An antibody Fv against a Marinifilaceae DUF4406 domain-containing protein

The starting design is an antibody Fv that sits across an acidic loop and short strands of its target, a DUF4406 domain-containing protein from Marinifilaceae, while also reaching a nearby helix. All structures and binding changes here are computed from predicted interfaces, and none is measured.

Target: MKAKCYLSGPVSGRPSDMNAAQFAAAAIMAKDAFDVVNPTANISPDEEWAPAMIQCLQDLMGCEAILLLPGWIDSAGAKIERDFAERIGMRILKYEDLNPYLNECECDETLVYSGDYEACVMCGKVRKIETSKKAV

Starting design: VH: QVQLKESGPGLVAPSQSLSITCTVSGFSLTRKSINWVRQPPGKGLEWLGMILFNGNTFYNSALKSRLSISKDNSKSQVFLKMNSLHTDDTARYYCARRFRRGLEYWGQGTTLTVSS VL: DIQMTQSPASLSASVGETVTITCRASGNAHVHVAWYQQKQGKSPQLLVYYVSNLADGVPSRFSGSGSGTQYSLKINSLQPEDFGSYYCQHDSSTYLTFGGGTKLEIK

Numbering runs sequentially along each chain. VH meets the target's E104, D108 and E109 and the helix at I28 and M29. VL covers target Y113 and the stretch from I129 to S132. Each mutant is built on and compared with the working design, the best so far.

The first mutant changes VH F to K at position 53, VH N to H at 54 and VL V to K at 31. F53 packs against target M29, T110, V121 and M122, N54 hydrogen-bonds to the target's I28 backbone, and V31 rests on target I129 and T131. It ranks far lower, with no reliable pose. Placing charges on largely nonpolar patches is a plausible cause.

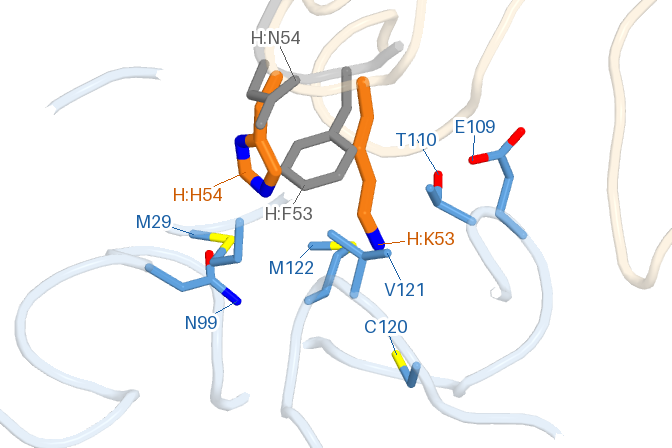
VH F53K and N54H, overlaid on the earlier pose near M29, T110, V121 and M122, with old side chains gray, new ones orange and target residues blue. In every panel, a dashed line is a polar contact in that particular model; only those that persist from model to model count as bonds in the text.

Next come VH T to I at position 30, which has no lasting contact, and VH L to I at 52, which touches target T110. The pair is predicted to be harmless. I52 keeps that contact and I30 reaches target Y101, but with no gain in rank, neither is kept.

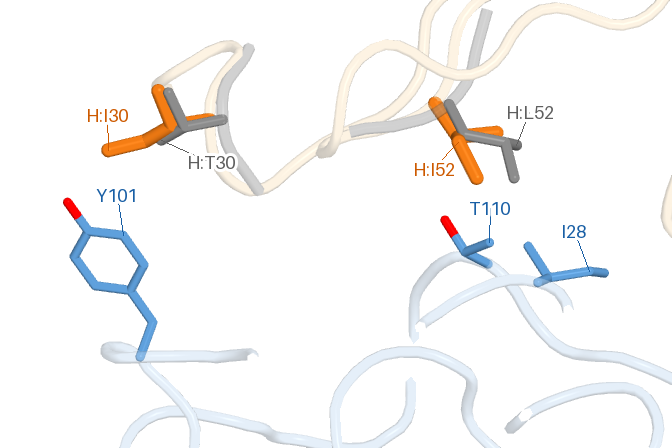
VH L52I and T30I with target I28, Y101 and T110.

VH N to D at position 54 alters only the residue bonded to the I28 backbone. It is predicted to be very harmful, and no dependable pose emerges. Aspartate lacks the amide's hydrogen-bond donor and may be repelled by target D32.

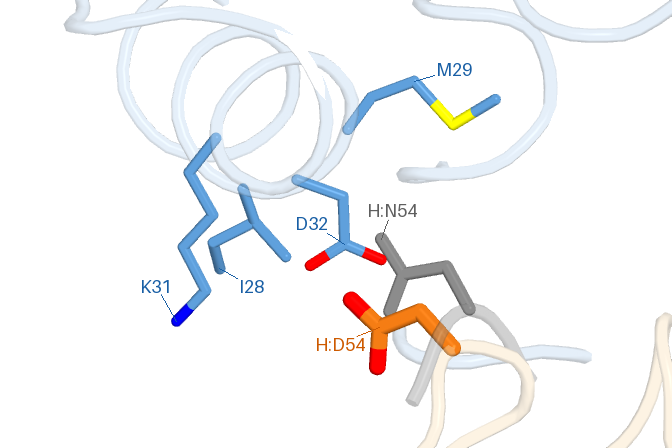
VH N54D with target I28, M29, K31 and D32.

VH N to T at position 54, the I28 contact, comes with VL S to P at 93, where serine touches target V112 and bonds to the Y113 backbone. This mutant ranks much lower. T54 only grazes target M29 and D32, while P93 packs against V112 and Y113. Both have lost their hydrogen bonds, which may explain the drop.

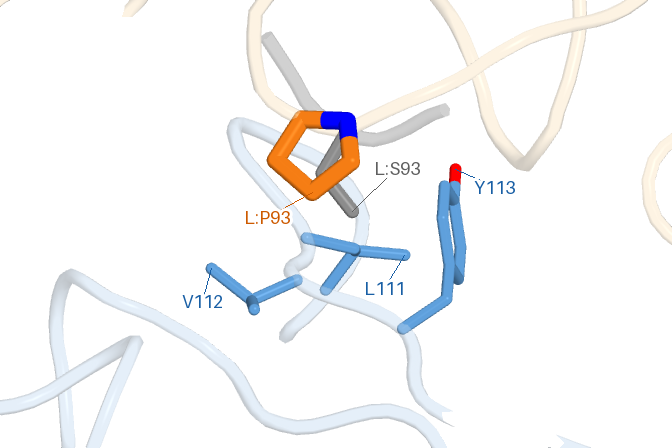
VL S93P with target L111, V112 and Y113.

Another mutant combines VH R to A at position 100, VH R to F at 101 and VL V to T at 31. R100 lies against target D108, R101 contacts L111 and Y113, and V31 covers I129 and T131. The set is predicted to be strongly harmful. A100 keeps only a backbone bond to D108, F101 merely packs on L111, and T31 loses steady contact, so the cost may be shared.

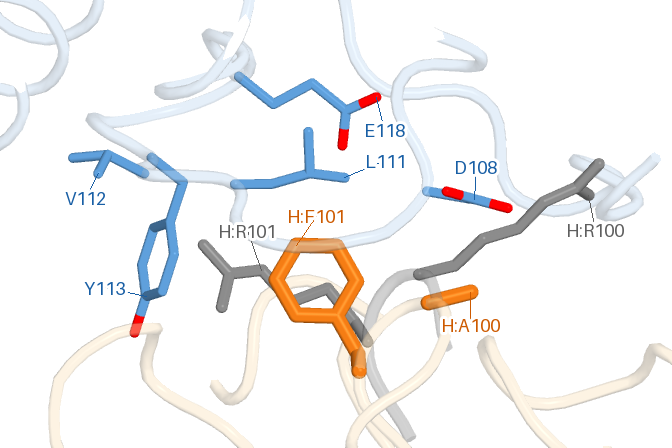
VH R100A and R101F with target D108, L111, Y113 and E118.

VH N to Y at position 54 replaces the amide bonded to I28 with an aromatic ring. It ranks far lower and yields no trustworthy pose. The ring may fit poorly against the helix.

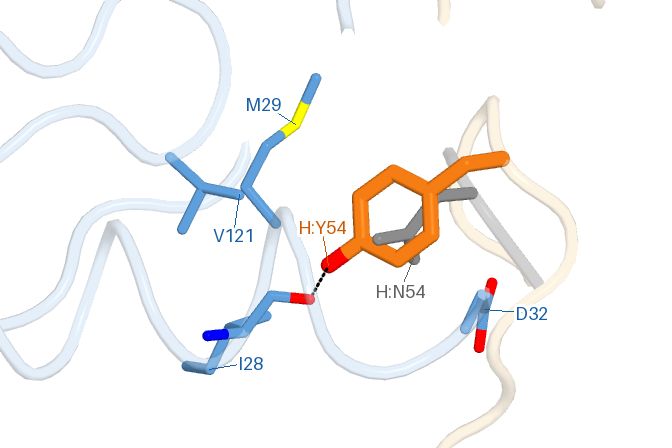
VH N54Y with target I28, M29, D32 and V121.

VH N to Q at position 54, VH R to L at 101 and VL N to Q at 53 change residues that hydrogen-bond to target I28, L111 and S132, respectively. The mutant ranks about level and is not kept. Both glutamines make only glancing contact, and L101 still packs on target Y113. Those bonds therefore seem dispensable in this combination, and position 54 may value a neutral amide more than the bond itself.

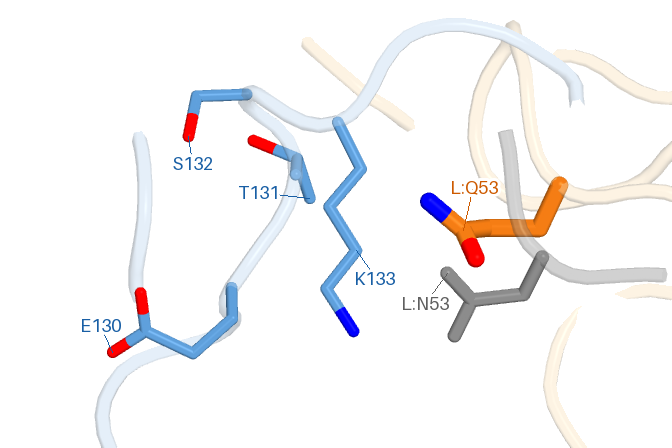
VL N53Q with target E130, T131, S132 and K133.

The next substitutions are VH N to Q at position 56, VL D to Q at 91 and VL T to F at 94. N56 bonds to the target's I28 backbone, D91 packs against Y113, and T94 just brushes I28. Together they rank higher and become the working design. Q56 keeps its bond and reaches target K31, Q91 stays on Y113, and F94 packs against I28 and V112. Added nonpolar packing and less negative charge facing an acidic surface could both help.

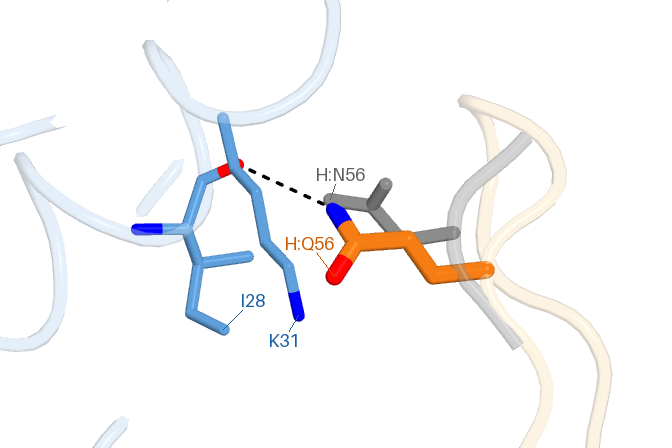
VH N56Q with target I28 and K31.

Two VH substitutions follow, K to Y at position 32 and R to S at 101. K32 forms a salt bridge with target D108 and touches E109. R101 now contacts target C107 and L111 and pairs with E118, close to the like-charged R127. The pair is predicted to be helpful and is carried forward. Y32 stays on E109, and the S101 backbone bonds to Y113. VH R98 gains bonds to the E109 and L111 backbones, and VH R100 takes over E118, suggesting that the smaller serine lets the loop settle closer.

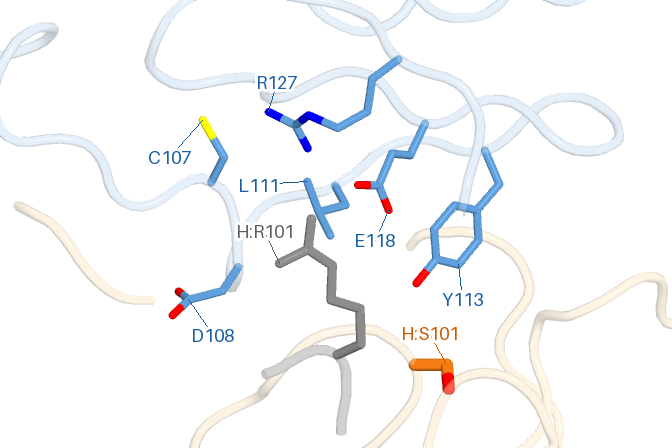
VH R101S with target C107, D108, L111, Y113, E118 and R127.

VH N to D at position 54 returns, alongside VL S to G at 52 and VL S to L at 93. N54 now only skims the helix, while the serines bond to the backbones of target S132 and Y113. The mutant ranks far lower. G52 and L93 bond instead to T131 and V112, D54 sits near D32, and VH loses contacts with E109 and T110. The aspartate is a likely culprit, given its earlier result alone.

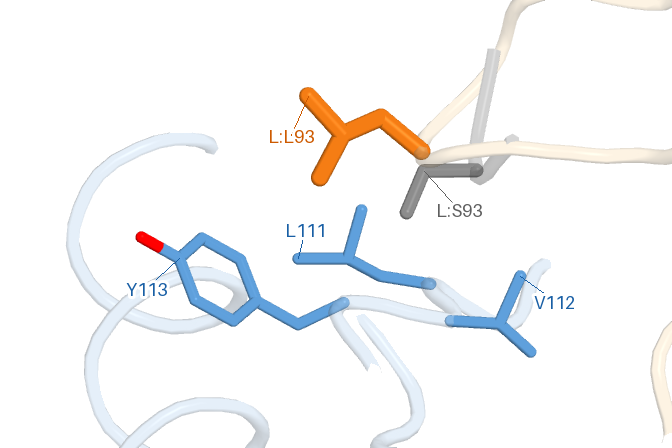
VL S93L with target L111, V112 and Y113.

Next are VH S to M at position 33, VH R to G at 100 and VL F to N at 94. S33 bonds to target E109, R100 engages D108, Y113 and E118, and F94 covers I28 and T110 through V112. The combination is predicted to be harmful. M33 packs against E109 and L111, but G100 and N94 lose steady contact and the pose moves, probably because both were anchors.

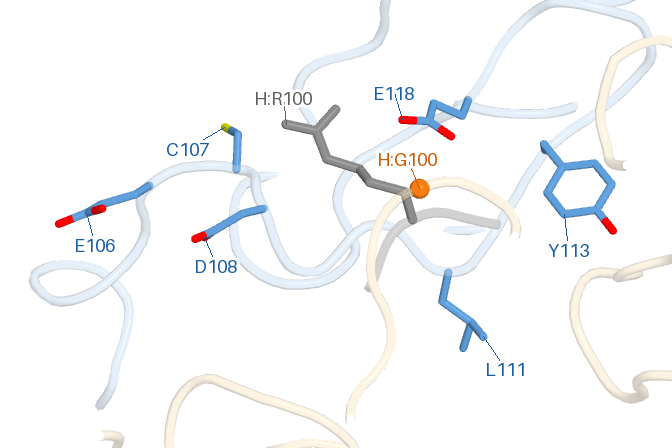
VH R100G with target D108, L111, Y113 and E118.

VH F to D at position 99 replaces a ring lying against target D108. It ranks much lower. D99 scarcely meets D108 and E109, and VH S33 and R98 lose their bonds to E109. Lost packing and repulsion from the acidic loop are the likely reasons.

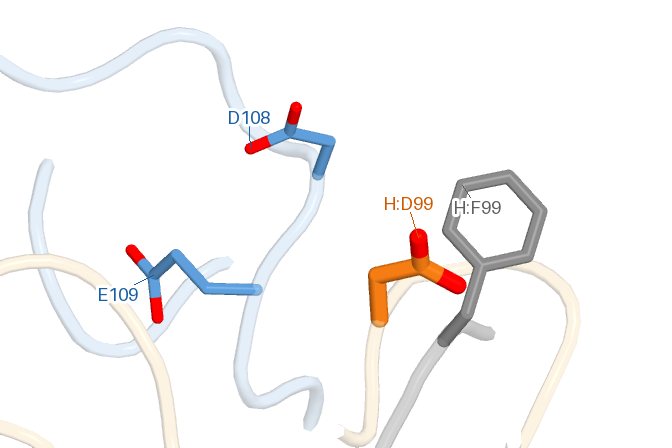
VH F99D with target D108 and E109.

VH N to K at position 54, VL V to H at 31 and VL F to Y at 94 alter the light helix contact, the packing on I129 and T131, and the ring over I28 and V112. This mutant ranks lower. K54 gains a salt bridge with target D32, but H31 retains only T131 and Y94 only I28. Reduced nonpolar packing may outweigh the new charge pair.

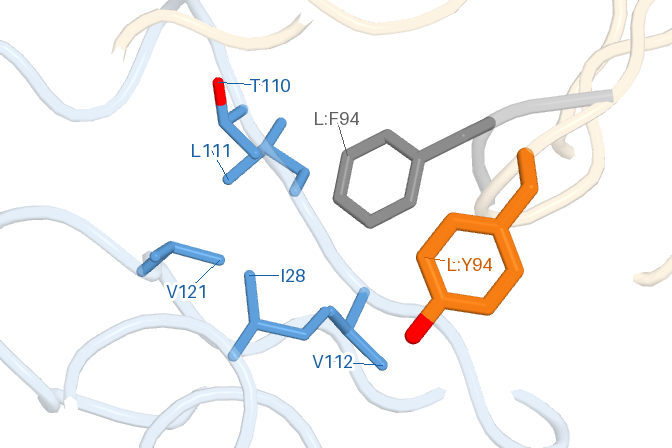
VL F94Y with target I28, T110, L111 and V112.

VH E to L at position 104 changes a residue with no steady target contact. It is predicted to be helpful and joins the working design. L104 makes no steady contact either, so direct contacts do not explain the gain. Removing a negative charge or stabilizing the loop might.

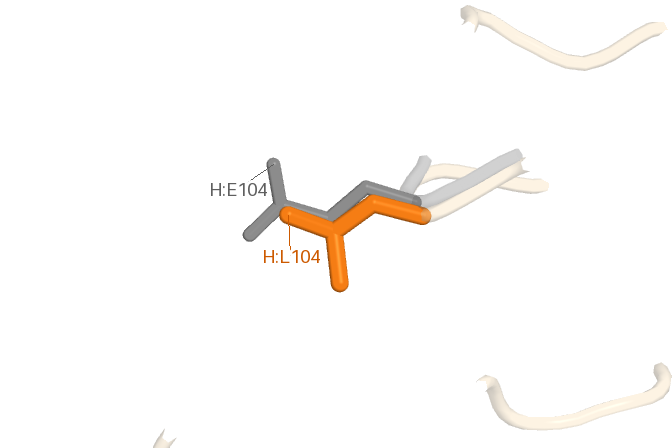
VH E104L, with no target residue close enough to draw.

VH Q to L at position 56, VH S to R at 101 and VL N to R at 53 replace residues that hydrogen-bond to target I28, to Y113, and to E130 and S132, respectively. The mutant ranks far lower. L56 only packs on I28 and K31, R53 keeps just the E130 bond, and R101 pairs with E118 while VH R98 loses L111. The salt bridge apparently cannot repay these losses.

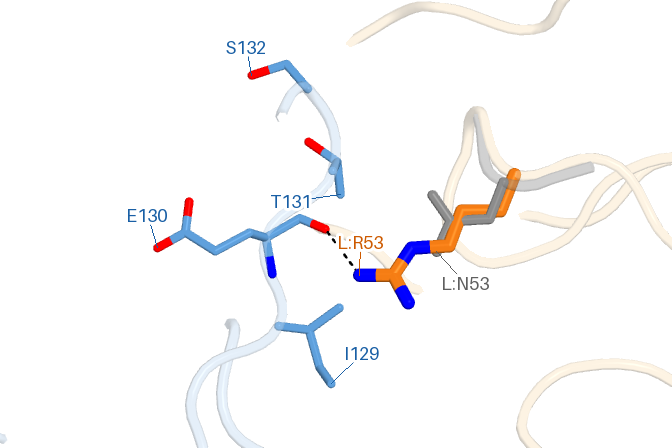
VL N53R with target I129, E130, T131 and S132.

The best design overall carries VH Y32, Q56, S101 and L104 with VL Q91 and F94. It ranks far higher than the start, and its interface is predicted with confidence.

Final design: VH: QVQLKESGPGLVAPSQSLSITCTVSGFSLTRYSINWVRQPPGKGLEWLGMILFNGQTFYNSALKSRLSISKDNSKSQVFLKMNSLHTDDTARYYCARRFRSGLLYWGQGTTLTVSS VL: DIQMTQSPASLSASVGETVTITCRASGNAHVHVAWYQQKQGKSPQLLVYYVSNLADGVPSRFSGSGSGTQYSLKINSLQPEDFGSYYCQHQSSFYLTFGGGTKLEIK

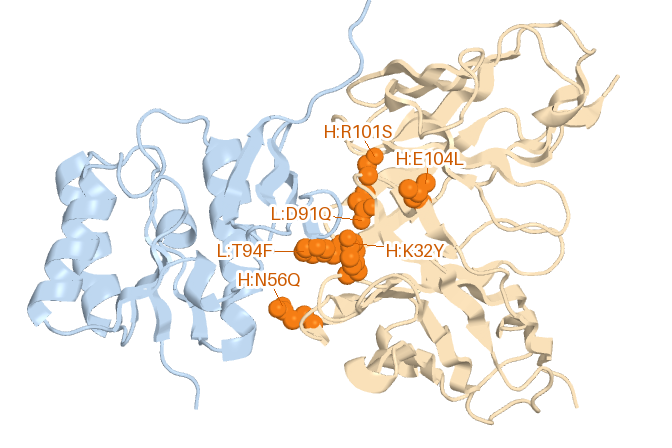
The final complex, with the target pale blue, the binder pale orange and the changed side chains as orange spheres.

Against the target's acidic loop and adjoining strand, the predictions favor arginines at VH 31, 98 and 100, phenylalanine at VH 99, and serines at VH 33 and 101. They favor nonpolar side chains at VH F53, VL F94 and VL V31, covering the patches around target M29, V112 and I129. Neutral amides suit VH 54 and 56 beside the helix, and VL Y50, S52, N53 and S93 supply hydrogen bonds around target Y113 and S132. Many of these preferences come from combined substitutions and remain tentative. The clearest things to avoid are aspartate at VH 54 or 99 and tyrosine at VH 54, while leucine is preferred to glutamate at VH 104.